# Editing a minibinder against ribosomal protein L11 methyltransferase

A tryptophan on a helix is the most distinctive residue of this site on ribosomal protein L11 methyltransferase, a surface that also includes several strands and many arginines and lysines.

Target sequence: MWVWSKLSGAKWMDAWEDRFYGNPNAVISKLKTQKTVRVEVYTQTKEEAETIKKQFGGSVRKLVHQNWAAITEPERPPIRIRNSVIISGARDDDARSILEEEFPGRHIIQIPADMAFGTGDHATTSTCLRFMVDIAKERNAANSDWAMLDLGCGSGVIAIAARMLGAKNCHGMDFDPQAVKVAKRNVERNGVNKVKMTETDVLKWKPEKQWPVVVANMFSTILQQAFPTIVKAMENDADLVVSGILHDQWDETRLVAEKYGLSFNRVVRKGKWITARGVKL

Starting 90-residue minibinder: MSFEDSFDYIIEILYVYFGDDDDVSVKAQESKNGKVLFMKIRGKEYRAIRLENYLIIENEKISAVIPKEEDIEEFFRDFRVALKYVLFGN

Predicted structure:
């Protein structure tokens, strides 16, 4: 692939847009000063780019790219959650020992990369974990025994983190039997006890006990249907964390939750995703 | 995943890996026409470029080219790795 490019005065931007009208591979953008535009046309052949250069001047370059497909699966950097938790995709004990030396006094959780972040919910998961660290600090400082329910648990990372952060016991639920199998394997891999993982459809589930901490990371449409059940699963002073909510669905989701007596006091947006912390009124 | 959704995913990855706690060094902004995502990470500038049949992610020296929408999920499975090498070099 080849690129013809030229810098031009911003007053000519409309003229350049007219000249390359209907060309989906023409890109015109203002530089940070707003006085200069960069005009770029991406071409399959050198000859196409050189033809444009002959007409308008500027420069032609070959796109130089690294063959990323030939790179062996290099280790991704560990995910840092506050000053308390490190999440690693590495599987072996040598990697854990290195992280324990690099990050002394932090909880190391090993979640293999392809298991922890399957659908790209990284912003929702990391923000849920940040809230979990905050909740754990508050409850531990209050000398409160606390347990945690994780609805839509996926890899189980939130429940595993809560256990390491001081939860007396944790219960993860997912309707997907493969997610539950992965979550159980991750519980075993990380050597935590008192973490239970079950295959459960939250929309069909009837809670028989209540939890002081509930996390629900699921799509807004499912979450809205689950709020009556979530409220029944919450103790009167429970903390709730919800995520998996698109930004443009937040107002709708919040209003439904408020009808069931929920109130949110912290709302975090990362990219298009909302994560919110709230209470039962 | 479409090329249209790719910028939202890139922004999400940037905030997971680089935008946390006291780190204000991550900025991302789309161009007015939505064809370019400008990224500034720890003082260095990068671009993602959305063409008809391509997504391009580049710095001054290196470009990652994604030629098909059907390859987006495969690329984004490896994108965390490629992002490190493309955006920060070796």
């Amino acid at each position: 692939m080849w690129v013809w490019s030229k810098l031009s005065g911003a007053k000519w931007m409309d003229a350049w847009e007219d000249r390359f009208y209907g060309n989906p591979n023409a890109v015109i953008s203002k530089l940070k000063t707003q006085k200069t535009v960069r005009v770029e046309v991406y071409t399959q052949t050198k000859e196409e780019a050189e033809t444009i250069k002959k007409q308008f001047g500027g420069s032609v370059r070959k796109l130089v790219h690294q063959n990323w497909a030939a790179i062996t699966e290099p280790e991704r950097p560990p995910i840092r959650i506050r000053n308390s938790v490190i999440i690693s995709g590495a599987r072996d004990d040598d990697a854990r020992s290195i992280l324990e030396e690099e990050f002394p006094g932090r909880h190391i959780i090993q979640i293999p990369a392809d298991m922890a972040f399957g659908t790209g919910d990284h912003a929702t998961t990391s923000t849920c974990l940040r809230f979990m660290v905050d909740i754990a600090k508050e409850r531990n400082a209050a000398n409160s025994d606390w347990a945690m329910l994780d609805l839509g648990c996926g890899s189980g990372v939130i429940a595993i983190a809560a256990r390491m952060l001081g939860a007396k016991n944790c219960h993860g639920m997912d309707f997907d039997p493969q997610a539950v199998k992965v979550a159980k394997r991750n519980v075993e891999r990380n050597g935590v006890n008192k973490v239970k993982m079950t295959e459960t459809d939250v929309l069909k589930w009837k809670p028989e006990k209540q939890w002081p901490v509930v996390v629900a990371n699921m799509f807004s449409t499912i979450l809205q249907q689950a709020f009556p059940t979530i409220v029944k699963a919450m103790e009167n002073d429970a903390d709730l964390v919800v995520s998996g909510i698109l930004h443009d669905q937040w107002d709708e989701t919040r209003l439904v939750a408020e009808k069931y007596g929920l109130s949110f006091n912290r709302v975090v947006r990362k990219g298009k995703w909302i994560t919110a912390r709230g209470v039962k009124l | 995943m479409s090329f249209e959704d790719s910028f939202d995913y890139i922004i999400e990855i940037l905030y997971v890996y680089f935008g946390d706690d006291d780190d204000v060094s991550v900025k991302a902004q789309e161009s007015k026409n939505g064809k370019v995502l400008f990224m500034k990470i720890r003082g260095k500038e990068y671009r993602a470029i959305r063409l008809e049949n391509y997504l391009i992610i580049e710095n001054e020296k290196i470009s990652a080219v994604i030629p098909k929408e059907e390859d987006i999920e495969e690329f984004f499975r490896d994108f965390r790795v490629a992002l490190k090498y493309v955006l920060f070099g070796n």

Each round edited the parent, meaning the best design up to that point. All structures and outcomes here were computed, and none was tested by experiment.

## Round 1: I11→N/D20→Y/R47→M

These edits changed the binder's first helix, a loop and its third strand. The starting design had no reliable placement on the target, so the old residues had no assignable contacts. The variant was a poorer predicted binder. It could not be placed either, which left the result unexplained.

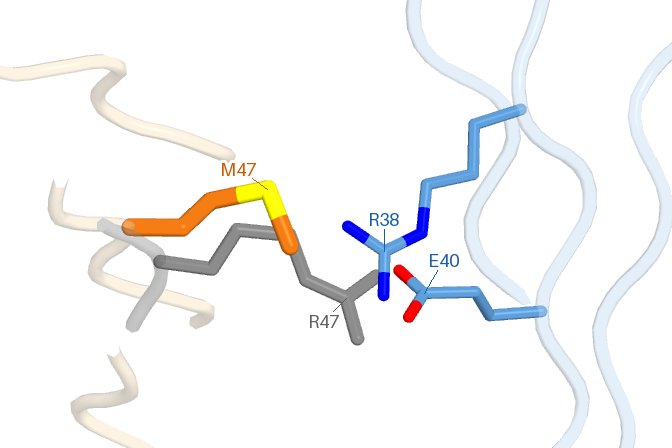
R47→M near target R38 and E40, with the old side chain gray, the new one orange and target residues blue. These views use one predicted model apiece and draw its polar contacts as dashes; the text follows the consensus of the predictions, so the two can differ.

## Round 2: E12→A

Glutamate 12 in the binder's first helix, with no assignable partners, became alanine. Predicted affinity was much higher, and the variant became the parent. The binder now had a defined position, with A12 just grazing target A123. Removing a charged side chain may have helped the helix settle, though so faint a contact does not explain the gain.

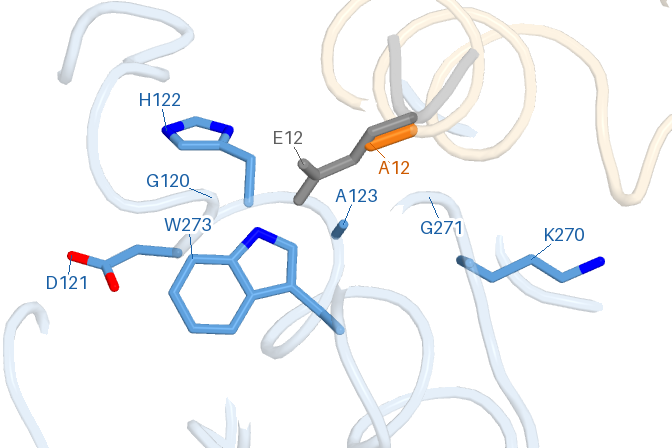
E12→A among target H122, A123, K270, G271 and W273.

## Round 3: Y15→D

Tyrosine 15 in the first helix, which lay against target K270, became aspartate. The result was a much poorer predicted binder. D15 found no lasting partner, the binder shifted, and its V81 left target I71. A ring can rest along a lysine's hydrocarbon stem, support that a short carboxylate probably could not replace.

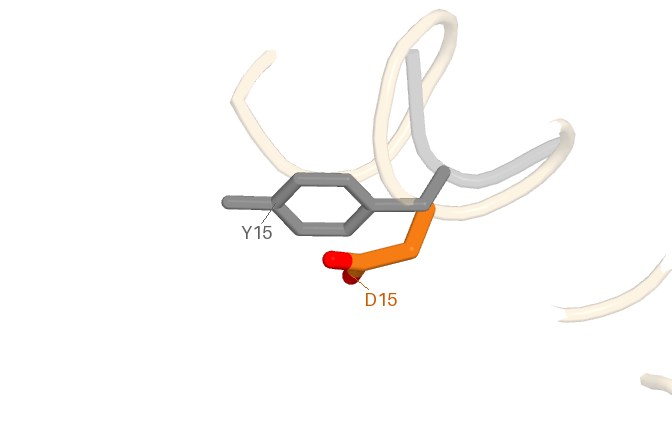
Y15→D in the binder's first helix.

## Round 4: G89→A

Alanine replaced a loop glycine near the binder's C terminus that brushed target P74. Predicted affinity was far lower, and the complex had no dependable arrangement. The loop may need glycine's small size or backbone freedom, but the contacts gave little evidence.

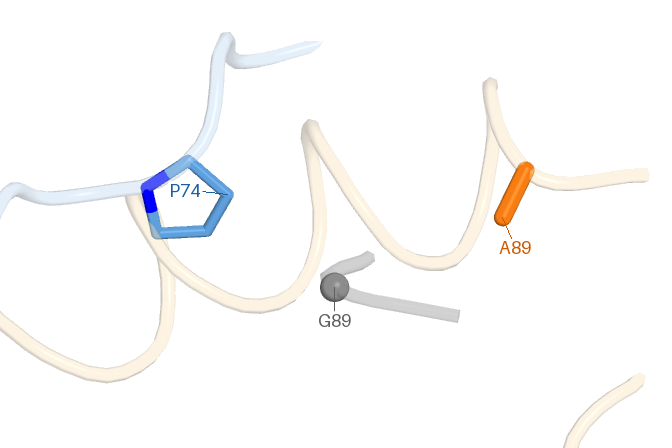
G89→A beside target P74.

## Round 5: D8→N

Aspartate 8 in the first helix, resting against target K272, became its neutral counterpart, asparagine. This made a much poorer predicted binder. N8 held no steady contact, and the binder moved, losing hydrogen bonds to target N25 and A26 while gaining others to K30 and E17. Since the two side chains are similar in size, the negative charge near the lysine probably mattered.

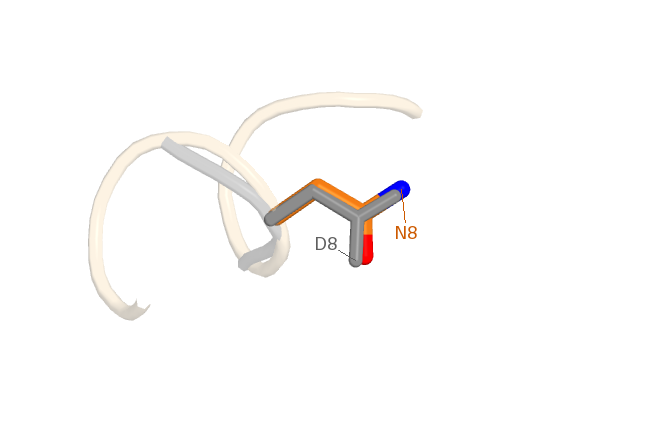
D8→N in the binder's first helix.

## Round 6: E52→K

This edit reversed the charge of a binder loop residue that touched target P24 and hydrogen-bonded through its backbone to target N25. Predicted affinity came out far lower, with no reliable binding position. Lysine could make the same backbone bond, so the cause may instead have been added positive charge facing a largely basic site.

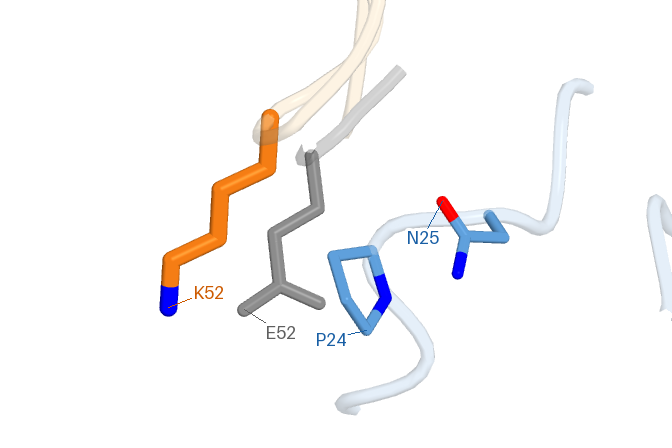
E52→K beside target P24 and N25.

## Round 7: Y15→D/D20→S/E52→Q

In the parent, Y15 leaned on target K270, loop residue D20 formed a salt bridge with target R130, and E52 met target P24 and N25. Changing all three gave a much poorer predicted binder that could not be placed with confidence. Y15→D had been damaging alone, so the effects of the other two edits remained unknown.

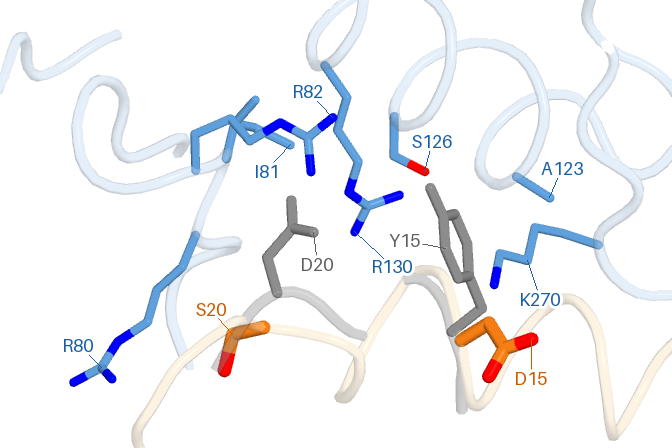
Y15→D/D20→S with target R80, R82, R130 and K270.

## Round 8: L51→I

Leucine 51 in the binder's third strand, in contact with target M1, N25 and Y42, became isoleucine. The variant was a much better predicted binder and took over as parent. I51 kept N25 and Y42 but let go of M1, while binder R42 came near the like-charged target R80. These contacts do not account for the gain. One possibility is that isoleucine, which branches close to the backbone and favors strands, steadied the sheet.

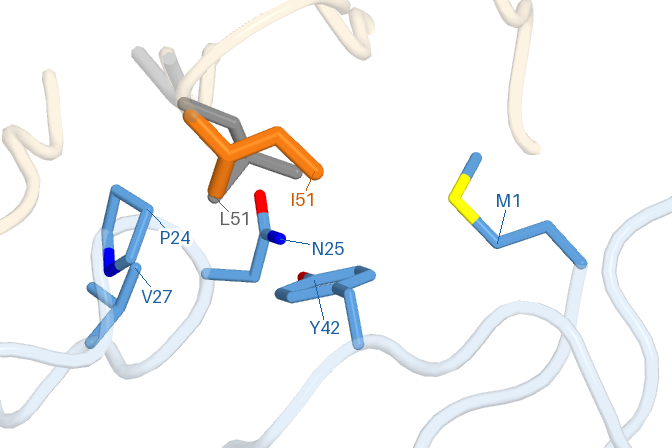
L51→I with target M1, N25, V27 and Y42.

## Round 9: Y15→Q/S31→H/I51→Y

Binder Y15 now lay against target T127, R130 and K270 and hydrogen-bonded to R130. Loop residue S31 touched target I28, and I51 met target N25 and Y42. With all three replaced, predicted affinity was much lower and no clear placement emerged. Losing the ring at 15 or crowding position 51 could each have contributed, but no edit was isolated.

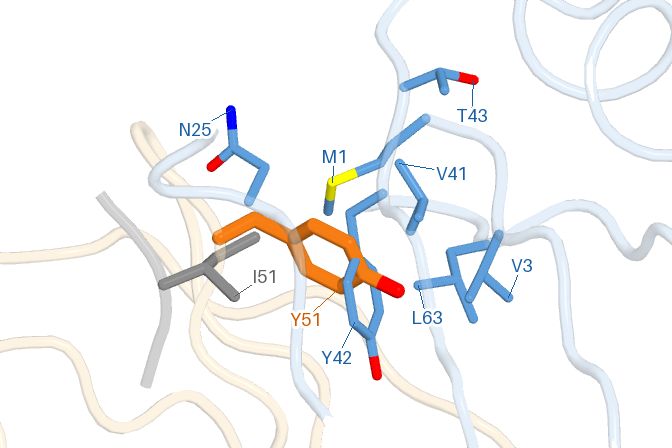
I51→Y among target M1, V3, N25, Y42 and L63.

## Round 10: A12→E/K84→Y/F88→W

One edit restored glutamate at position 12, where alanine grazed target A123. The others lay in the second helix. There K84 touched target E73, P74 and F117 and formed salt bridges with E73 and D114, while F88 rested on target P77 and F117. Predicted affinity was higher, and all three edits were carried forward.

E12 now fitted against target A123, G271 and W273, hydrogen-bonding to W273 and the K272 backbone. Y84 lay along target E73, P74 and R76, and W88 covered R76 and P77. Broad rings suit prolines and arginine stems, which may have offset the lost salt bridges, though no single edit can take the credit. Taken with round 2, the result suggests that the value of E12 may depend on the rest of the binder.

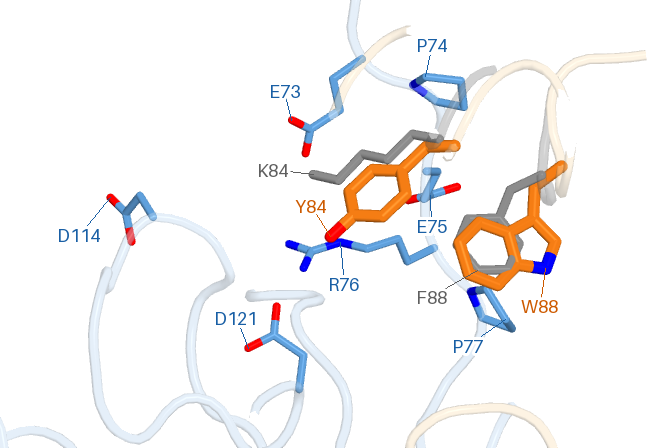
K84→Y/F88→W along target E73, P74, R76 and P77.

## Round 11: R47→M

Methionine replaced arginine 47 in the third strand, which formed a salt bridge with target E40, lay against target R38 and sat near target R61. Despite relieving that cluster of positive charges, the edit gave a much poorer predicted binder. M47 only skimmed R38 and E40, and the shifted binder lost hydrogen bonds to target A26 and I28. The salt bridge probably outweighed the repulsion.

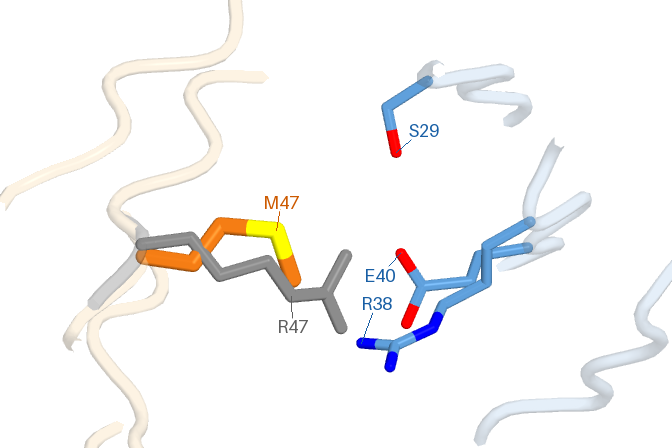
R47→M with target S29, R38 and E40.

## Round 12: D20→L

Binder D20, changed here to leucine, formed salt bridges with target R82 and R130 and a hydrogen bond to the R82 backbone. Predicted affinity was far lower. L20 had no stable partner, and as the binder moved, its Y15 lost a backbone hydrogen bond to R130. Leucine can make neither of aspartate's side-chain interactions, which likely freed the loop.

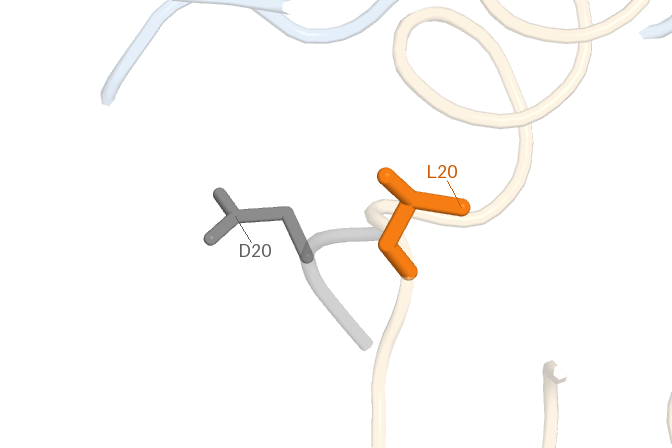
D20→L in a binder loop.

## Round 13: I66→M

Isoleucine 66 in the fifth strand, only lightly touching target W68, became methionine. The variant was a much poorer predicted binder. M66 did settle against W68, but binder R80 lost its salt bridge to target E73, and hydrogen bonds to target R130 and I28 disappeared. Closer local packing apparently came at the expense of polar contacts elsewhere.

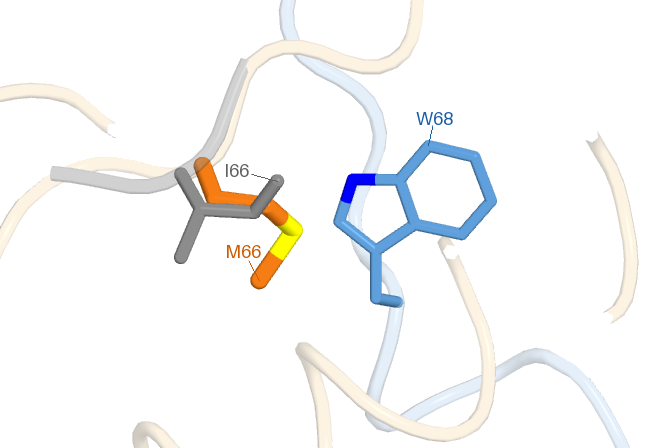
I66→M beside target W68.

## Round 14: A82→D

Alanine 82 in the second helix, which sat against target W68, became aspartate. Much lower predicted affinity followed. D82 touched W68 and hydrogen-bonded to the target's A69 backbone, but the binder shifted, parting its Y17 from target R76 and its Y54 from target H65. A larger, charged group probably fitted badly against the tryptophan ring.

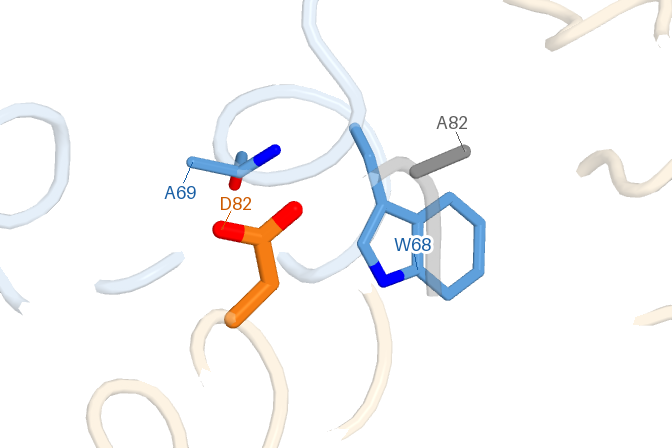
A82→D with target W68 and A69.

## Round 15: A82→G

The same alanine became glycine, removing the methyl group that met target W68. This too was a far poorer predicted binder. G82 hardly reached W68, and the displaced binder lost first-helix contacts with target A123, R130 and K272. Alanine seemed to provide a snug nonpolar fit, and it also supports a helix better than glycine or aspartate does.

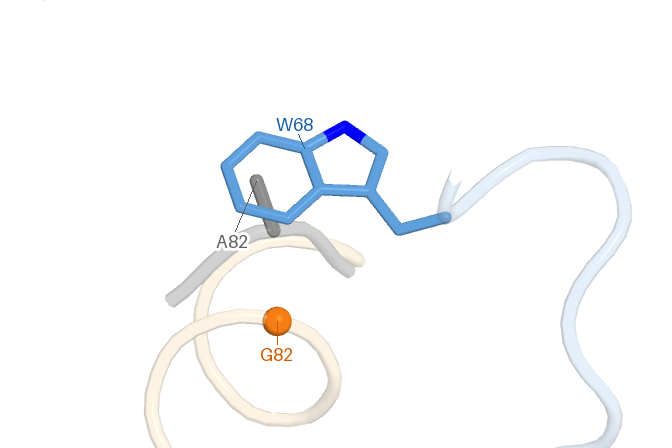
A82→G beside target W68.

## Round 16: R47→I

Binder R47, the partner of target E40 and neighbor of R38, became isoleucine. Predicted affinity was much lower, and the binder had no trustworthy placement. As with methionine, a hydrophobic side chain apparently could not stand in for the charge pair.

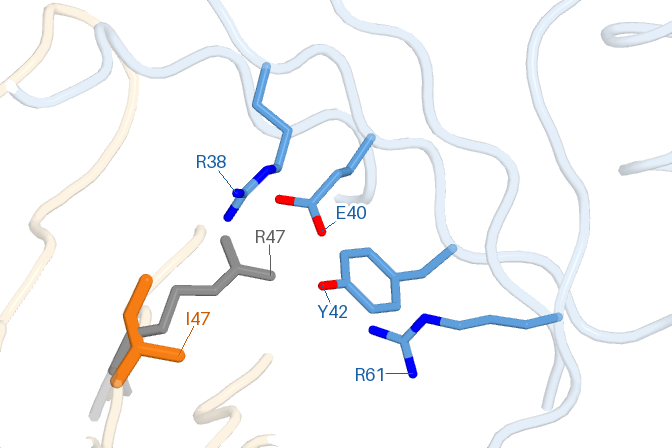
R47→I among target R38, E40, Y42 and R61.

## Round 17: I49→P

Proline replaced isoleucine 49 in the third strand, which nestled against target V27 and Y42. The edit produced a much poorer predicted binder. P49 kept only V27, and the binder shifted, losing contacts with target A123, K272 and W273. Proline is shorter and lacks a backbone NH, so it probably both removed packing and distorted the strand.

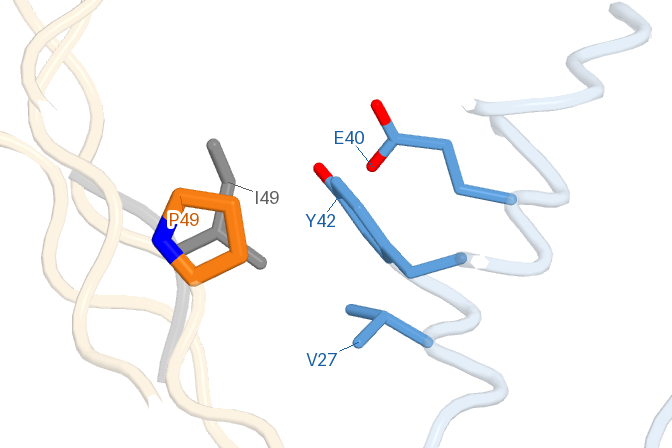
I49→P with target V27, E40 and Y42.

## What this target wants from a binder

The best design came from round 10 and was a far better predicted binder than the start. Because position 12 returned to glutamate, its net edits were L51→I/K84→Y/F88→W.

Final sequence: MSFEDSFDYIIEILYVYFGDDDDVSVKAQESKNGKVLFMKIRGKEYRAIRIENYLIIENEKISAVIPKEEDIEEFFRDFRVALYYVLWGN

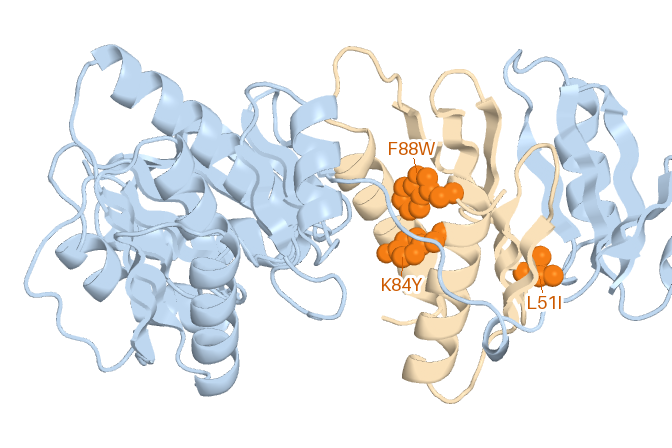
The final complex, with the target pale blue, the binder pale orange and the side chains of L51→I/K84→Y/F88→W as orange spheres.

The predictions favored surrounding target W68 with binder A64, D78, Y85 and a small alanine at 82. Aromatic binder residues Y17, Y84 and W88 covered the target loop from E73 to P77, although none was tested alone. On the binder's sheet, the preference was for isoleucines at 49 and 51 against target Y42, and arginine at 47 to reach target E40.

Across the target's basic surface, the predictions favored acids, notably binder D20 between target R82 and R130, along with a tyrosine at 15 against target R130 and K270. They also favored keeping binder D8, E52 and G89. They disfavored trading salt bridges for hydrophobic side chains, putting proline in the contact strand, and altering the fit around target W68 with methionine at 66 or with aspartate or glycine at 82.